The starting design was an antibody Fv directed at phosphoribosyl-ATP pyrophosphatase from Pyrodictiaceae, and it sat across a helical surface and an adjoining loop. Nothing here was tested in a laboratory: the structures and all effects on binding are model predictions.

Target sequence: MSTTLGFLDHLYKVVLDRIKNPRPGSYTATIAKQGLPFAVKKVLEESGELGIELLVGSRQRVVEEAADLLYHLLVALALKGVDVKDVAKELVKRHESRTR

Starting design: VH: EVQLVQSGAEVKKPGASVKVSCKASGYRFTKYYMHWVRQAPGQGLEWIGYIFLDLGQITYARKFQGRVTMTADTSTSTVYMELSSLRSEDTAVYYCARGSFFEPFVFDYWGQGTLVTVSS VL: DVQVTQSPSSLSASVGDRVTITCRSSQSLVDSSGYNGLSWYLHKPGKAPQLLIYEASIRASGVPDRFSGSGSGTDFTLTISSLQPEDFATYYCQQDYDGSITFGQGTKVEIK

Structure prediction before any mutation:
Amino acid sequence: MSTTLGFLDHLYKVVLDRIKNPRPGSYTATIAKQGLPFAVKKVLEESGELGIELLVGSRQRVVEEAADLLYHLLVALALKGVDVKDVAKELVKRHESRTR
Amino acid sequence: EVQLVQSGAEVKKPGASVKVSCKASGYRFTKYYMHWVRQAPGQGLEWIGYIFLDLGQITYARKFQGRVTMTADTSTSTVYMELSSLRSEDTAVYYCARGSFFEPFVFDYWGQGTLVTVSS
Amino acid sequence: DVQVTQSPSSLSASVGDRVTITCRSSQSLVDSSGYNGLSWYLHKPGKAPQLLIYEASIRASGVPDRFSGSGSGTDFTLTISSLQPEDFATYYCQQDYDGSITFGQGTKVEIK
Repeated sequence: MSTTLGFLDHLYKVVLDRIKNPRPGSYTATIAKQGLPFAVKKVLEESGELGIELLVGSRQRVVEEAADLLYHLLVALALKGVDVKDVAKELVKRHESRTR
Repeated sequence: EVQLVQSGAEVKKPGASVKVSCKASGYRFTKYYMHWVRQAPGQGLEWIGYIFLDLGQITYARKFQGRVTMTADTSTSTVYMELSSLRSEDTAVYYCARGSFFEPFVFDYWGQGTLVTVSS
Repeated sequence: DVQVTQSPSSLSASVGDRVTITCRSSQSLVDSSGYNGLSWYLHKPGKAPQLLIYEASIRASGVPDRFSGSGSGTDFTLTISSLQPEDFATYYCQQDYDGSITFGQGTKVEIK
């Protein structure tokens, strides 16, 4: 399995499947069952926790909180029906318009 | 580094209760599942249940429903497992074990074990 | 609850041997995404269990290459390609398909 950011597309597809085919004890399915407002709450919480670690935490703590934030972002995007690839396309678009 | 440190051995009489602790360190305590698993002498591993504070979830294996209670103290990063109405067959080594929110039922770190002996 | 049964209950082998342990589930452990809810653990007397394999085939961090997992659905295999003296232990499979966790009865591997 890739350890690069290309893994995020794979992870997004796993998140979609866990939302669509929920299993008992699934963390993702539990968040999804509570709905988009709860998923948004988790994103905001994790972003605040990352902010604290960026200011006063170790490198490893920052990596852990960033991973937590990214995961919850994928869940929220999936619940809103936004593919992570569309986010990537927007970033590419901005980069290319800047380099013109 | 991740560590799970359990309370010391206990000797109990039938009908009593026992409360075993598991103190976690080296990670975000509330963001991981904490499971309890036991092994009676000469027997295999037996799952008891879990507590997960991030979502407020507690689940017990059917066999233990009604006799087990799991609680946590976030200020000390400690999980407790209390087993009541003890019988001789509850004699076992009790382990706490961690699962990530990503792989909740894959136990990547285990405590050292707590021997509970139930005898007359 | 889903039950898993290991075979054999015990075996004796020499250093360098290829060892195969099987785990059979009473019902399929694979979901629609291809996830197999099966893990393998190593357990030595006086020590905590150690995760070897999860999702049927993924080796846990720090686990030597000689350990491999295979199988899907109802039939799973743990293979030790070349048994080492430190590999004598009891091995357990574990299912997590339905949110209820069960372990196999264990396979004791003894070094001859």

Numbering runs sequentially along each chain, without an antibody scheme. Heavy-chain R28 formed salt bridges with an acidic patch of target E46, E49, E65 and D68. Heavy-chain F52, L55 and F101 gathered around target Y27, while heavy-chain F101 and F102 met target Y71. The light chain lay along target D17, N21 and R23. Each variant was built on the incumbent, the best design so far, and judged against it.

The first variant, light-chain S32->I with Y97->K, was inferior by the score. In CDR-L1, S32 had hydrogen-bonded to target N21, which an isoleucine side chain cannot do. In CDR-L3, Y97 had made a backbone hydrogen bond with target R23, whose charge might repel lysine. No reliable pose emerged to check either idea.

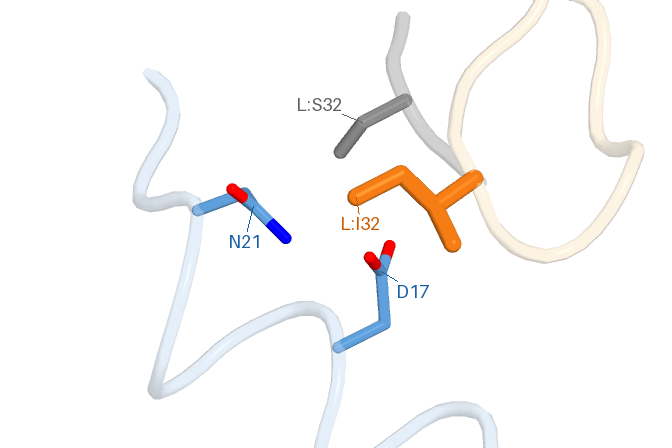
Light-chain S32->I is shown near target D17 and N21, with the old side chain gray, the new one orange and target residues blue. Throughout, dashed lines are the polar contacts of just the one model drawn; a bond that most other predictions lack is treated as absent in the text.

Light-chain S33->N and G99->I together were expected to hurt. S33 had rested against target D17, and G99 had grazed target P24. Larger side chains may have crowded these sites, but the variant's placement was too uncertain to tell.

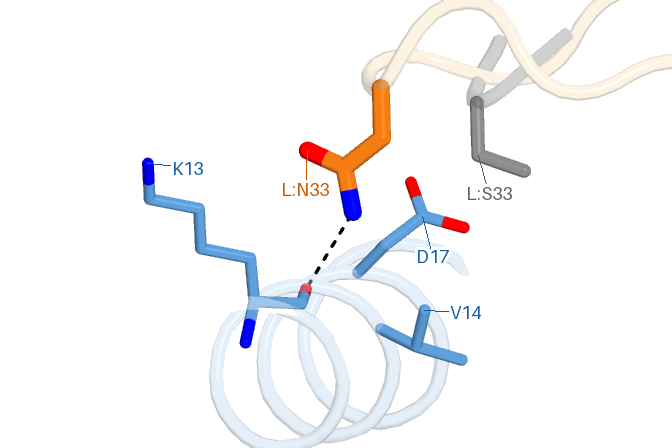
Light-chain S33->N is shown with target K13, V14 and D17.

Pairing heavy-chain F102->R with light-chain S33->R gave an inferior score. F102, in CDR-H3, had packed against target L11 and Y71, a hydrophobic surface probably ill suited to a charge. Light-chain R33 might have paired with target D17, but the model found no dependable arrangement.

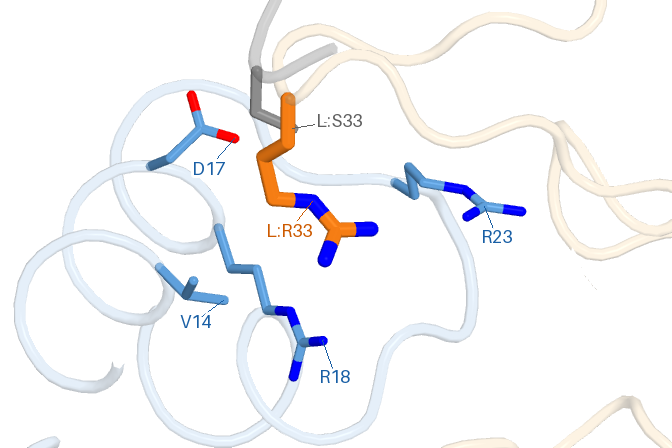
Light-chain S33->R appears with target V14, D17, R18 and R23.

Heavy-chain L55->T with light-chain Y97->F was also inferior. L55, in CDR-H2, had contacted target Y27, T30 and F38, a surface that the shorter, more polar threonine would probably cover less well. The pose was unresolved, and neither change could be blamed alone.

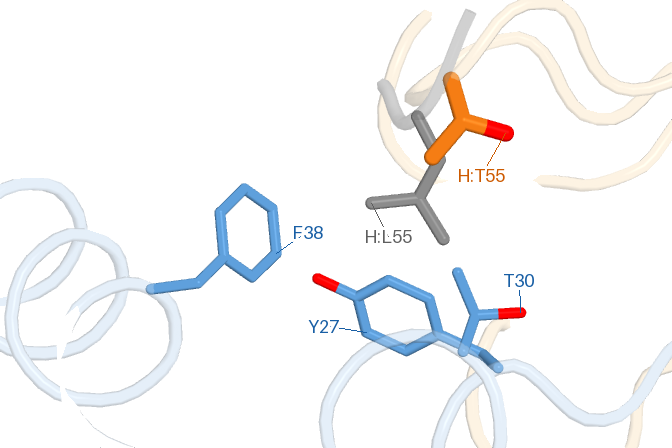
Heavy-chain L55->T is shown with target Y27, T30 and F38.

Heavy-chain R28->K and Y33->G, both in CDR-H1, left the score about level. Lysine kept the salt bridges to target E46, E65 and D68 but lost the one to E49, suggesting that positive charge did much of arginine's job. Glycine gave up only faint contacts with target G25 and Y27. The starting design remained the incumbent.

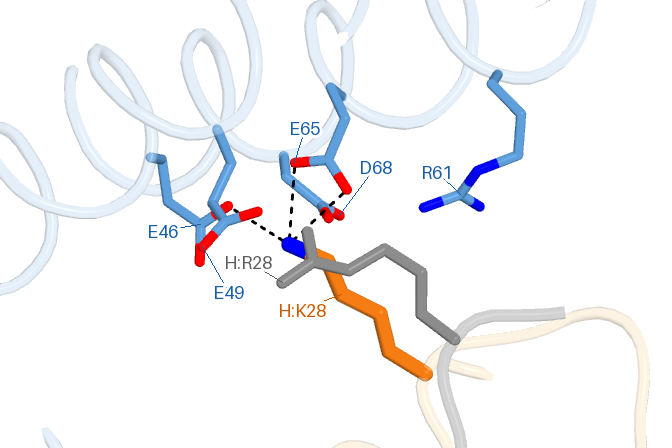
Heavy-chain R28->K appears with target E46, E49, R61, E65 and D68.

The variant with heavy-chain F52->V and F105->W was expected neither to help nor to hurt, and was set aside. Valine still reached target Y27, so that contact did not require a ring. Tryptophan kept target G25 and added R23, but heavy-chain F102 lost its backbone hydrogen bond with target R18.

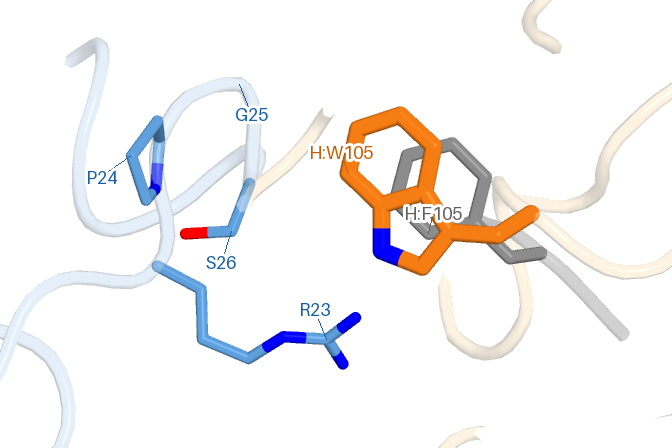
Heavy-chain F105->W is shown with target R23, P24, G25 and S26.

Heavy-chain R28->Y plus light-chain S32->P was expected to hurt. Tyrosine removed a positive charge facing the acidic patch, and proline removed the hydroxyl available to target N21. With no trustworthy pose, the lost salt bridges were only a plausible cause.

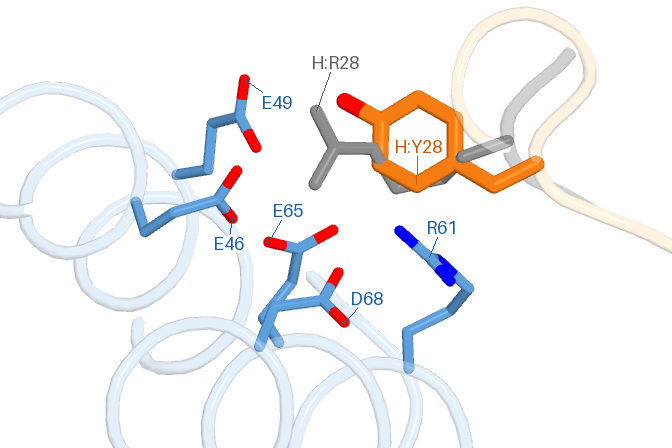
Heavy-chain R28->Y appears with target E46, E49, R61, E65 and D68.

When light-chain S32->P accompanied heavy-chain F101->I, the score hardly moved and the incumbent stayed. Proline packed against target D17, while isoleucine kept target Y27 but lost D68 and Y71. Proline's tolerance here pointed toward heavy-chain R28->Y as the previous variant's problem.

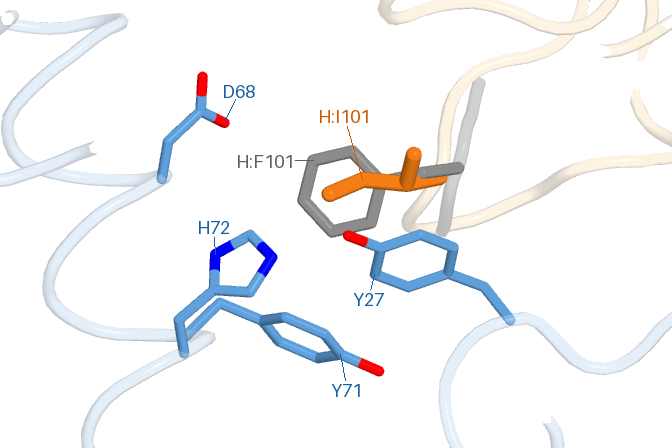
Heavy-chain F101->I is shown with target Y27, D68, Y71 and H72.

Heavy-chain F52->I with light-chain Y97->L was superior by the score and became the incumbent. Isoleucine contacted target T30 as well as Y27, whereas leucine only brushed target R23 and P24, without the earlier backbone hydrogen bond. Heavy-chain K31 gained a salt bridge to target D68, and heavy-chain Y33 a hydrogen bond to the target Y27 backbone. The smaller side chains may have let neighboring loops settle.

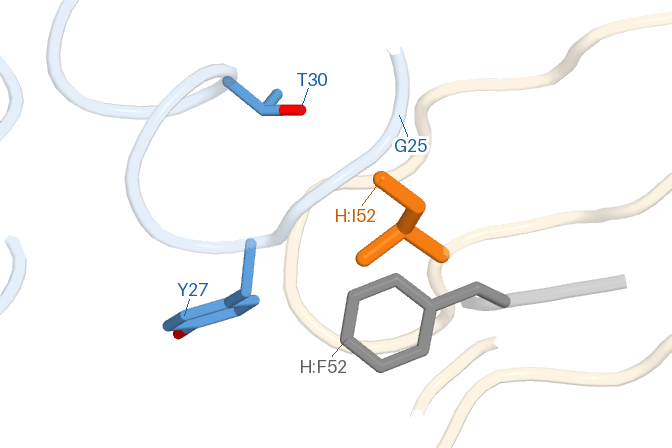
Heavy-chain F52->I appears with target G25, Y27 and T30.

Heavy-chain F102->L and light-chain S33->A were expected to help, and both were kept. Leucine packed against target L11 and Y71, where the incumbent's phenylalanine reached only Y71. Alanine turned a glancing contact with target D17 into packing and a backbone hydrogen bond, and light-chain Y35 gained contacts with target H10 and V14. Either compact, nonpolar replacement could have improved the fit.

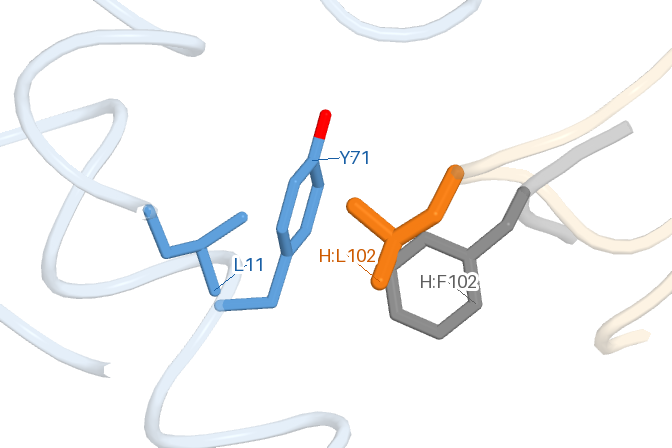
Heavy-chain F102->L is shown with target L11 and Y71.

Combining heavy-chain G99->A with light-chain Y35->I produced a superior score and a new incumbent. Heavy-chain position 99 had no stable target contact before or after. Isoleucine gave up tyrosine's hydrogen bond to target H10 and only skimmed V14 and R18. The contacts did not explain the gain.

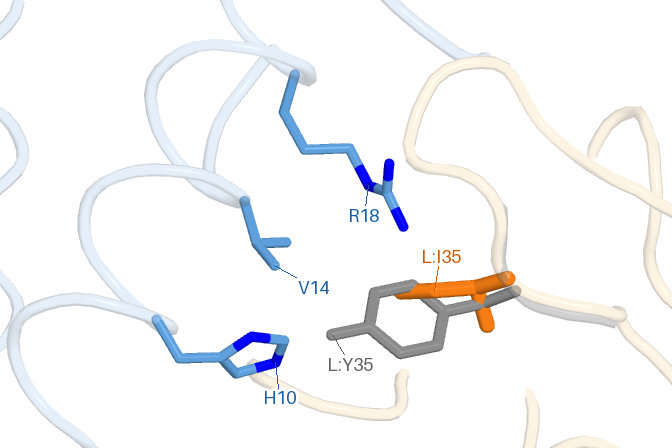
Light-chain Y35->I appears with target H10, V14 and R18.

Heavy-chain E103->S with light-chain D98->T made little difference to the score and was not adopted. Both removed negative charges that seemed peripheral: the heavy-chain position never engaged the target steadily, and the light-chain one just grazed target P24 in either form.

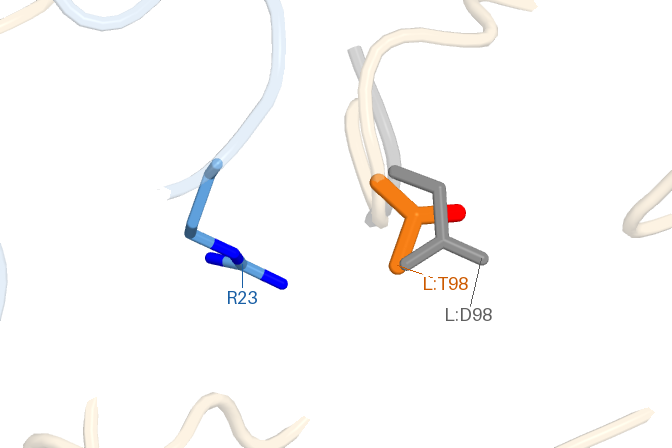
Light-chain D98->T is shown with target R23.

Heavy-chain S100->N, joined by light-chain A33->S, I35->Y and I58->T, scored about the same as the incumbent, which stood. Serine traded alanine's contacts with target D17 for a hydrogen bond to target R18, perhaps an even exchange. Tyrosine only brushed target R23, and the other two positions made no lasting contact.

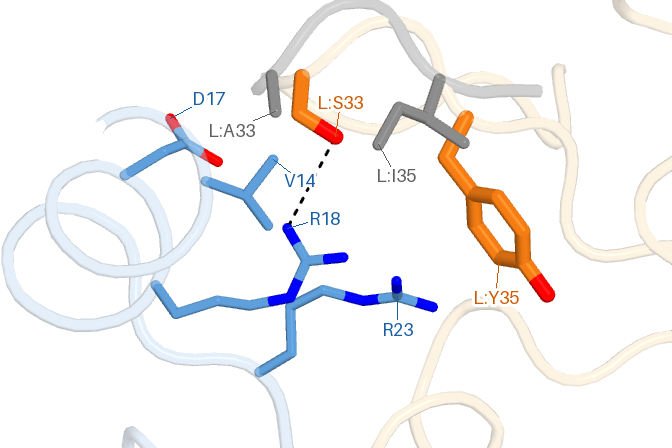
Light-chain A33->S and I35->Y appear with target V14, D17, R18 and R23.

Heavy-chain Y50->H with light-chain D31->L, S32->Y and L97->Q was far inferior by the score. Histidine gained a hydrogen bond to the target G25 backbone, but the light chain lost much of its polar network. Its D31 had formed salt bridges with target R18 and R23, its S32 hydrogen bonds with target D17 and N21, and its L97 a backbone hydrogen bond with target R23, regained in the incumbent. Leucine and tyrosine instead packed against target D17, the latter adding a backbone hydrogen bond. This was probably poor compensation, though no change was isolated.

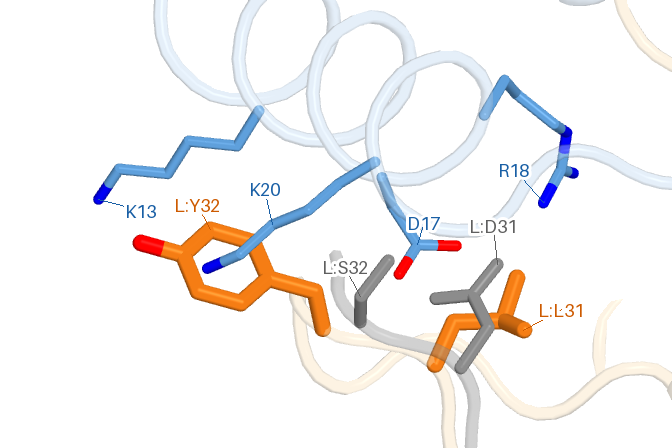
Light-chain S32->Y and D31->L are shown with target K13, D17, R18 and K20, with the old binder overlaid on the new pose.

Heavy-chain I52->D and S100->N, with light-chain N36->Q and D98->T, were expected to help and were carried forward. Aspartate largely gave up isoleucine's packing on target Y27, and the other three positions had little or no contact. Elsewhere, heavy-chain K31 gained a salt bridge to target E65 and heavy-chain Q57 packed against target T30, so the benefit may have been indirect.

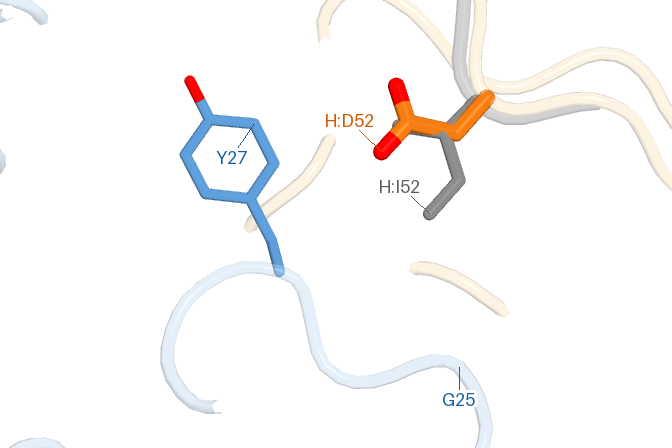
Heavy-chain I52->D appears with target G25 and Y27.

Light-chain I35->Y with G99->L was inferior by the score and was discarded. Tyrosine lost isoleucine's contact with target V14. Leucine pressed against target P24, while light-chain L97 lost its backbone hydrogen bond with target R23, suggesting that added bulk disturbed CDR-L3.

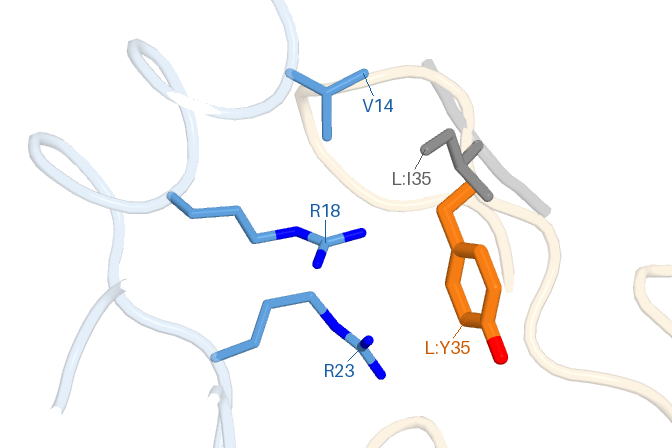
Light-chain I35->Y is shown with target V14, R18 and R23.

The best design overall was therefore the fifteenth variant, far superior to the start by the score and with a confidently predicted interface. It carried heavy-chain F52->D, G99->A, S100->N and F102->L, and light-chain S33->A, Y35->I, N36->Q, Y97->L and D98->T.

Final design: VH: EVQLVQSGAEVKKPGASVKVSCKASGYRFTKYYMHWVRQAPGQGLEWIGYIDLDLGQITYARKFQGRVTMTADTSTSTVYMELSSLRSEDTAVYYCARANFLEPFVFDYWGQGTLVTVSS VL: DVQVTQSPSSLSASVGDRVTITCRSSQSLVDSAGIQGLSWYLHKPGKAPQLLIYEASIRASGVPDRFSGSGSGTDFTLTISSLQPEDFATYYCQQDLTGSITFGQGTKVEIK

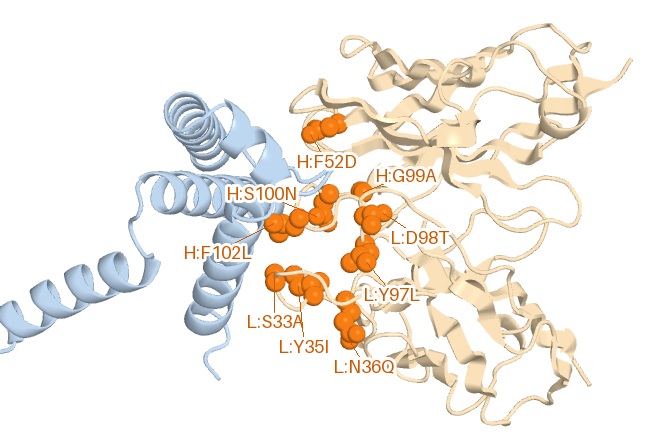
The final complex is shown with the target pale blue, the binder pale orange and side chains that differ from the start as orange spheres.

Against this target, the predictions favored positive charges at heavy-chain 28 and 31, facing the acidic patch, and hydrophobic side chains at heavy-chain 55, 101 and 102, covering target Y27, F38 and Y71. Heavy-chain Y33 and D54 added hydrogen bonds to target Y27, while heavy-chain 52 needed no ring. The favored light chain kept D31 beside target R18 and R23, small residues at 32 and 33 against target D17, and isoleucine at 35 against target V14. Since changes always came in groups, the cautions are inferences: avoid removing the charge at heavy-chain 28, putting polar or charged groups at heavy-chain 55 or 102, enlarging light-chain G99, or replacing light-chain D31 and S32 together with bulky, uncharged residues.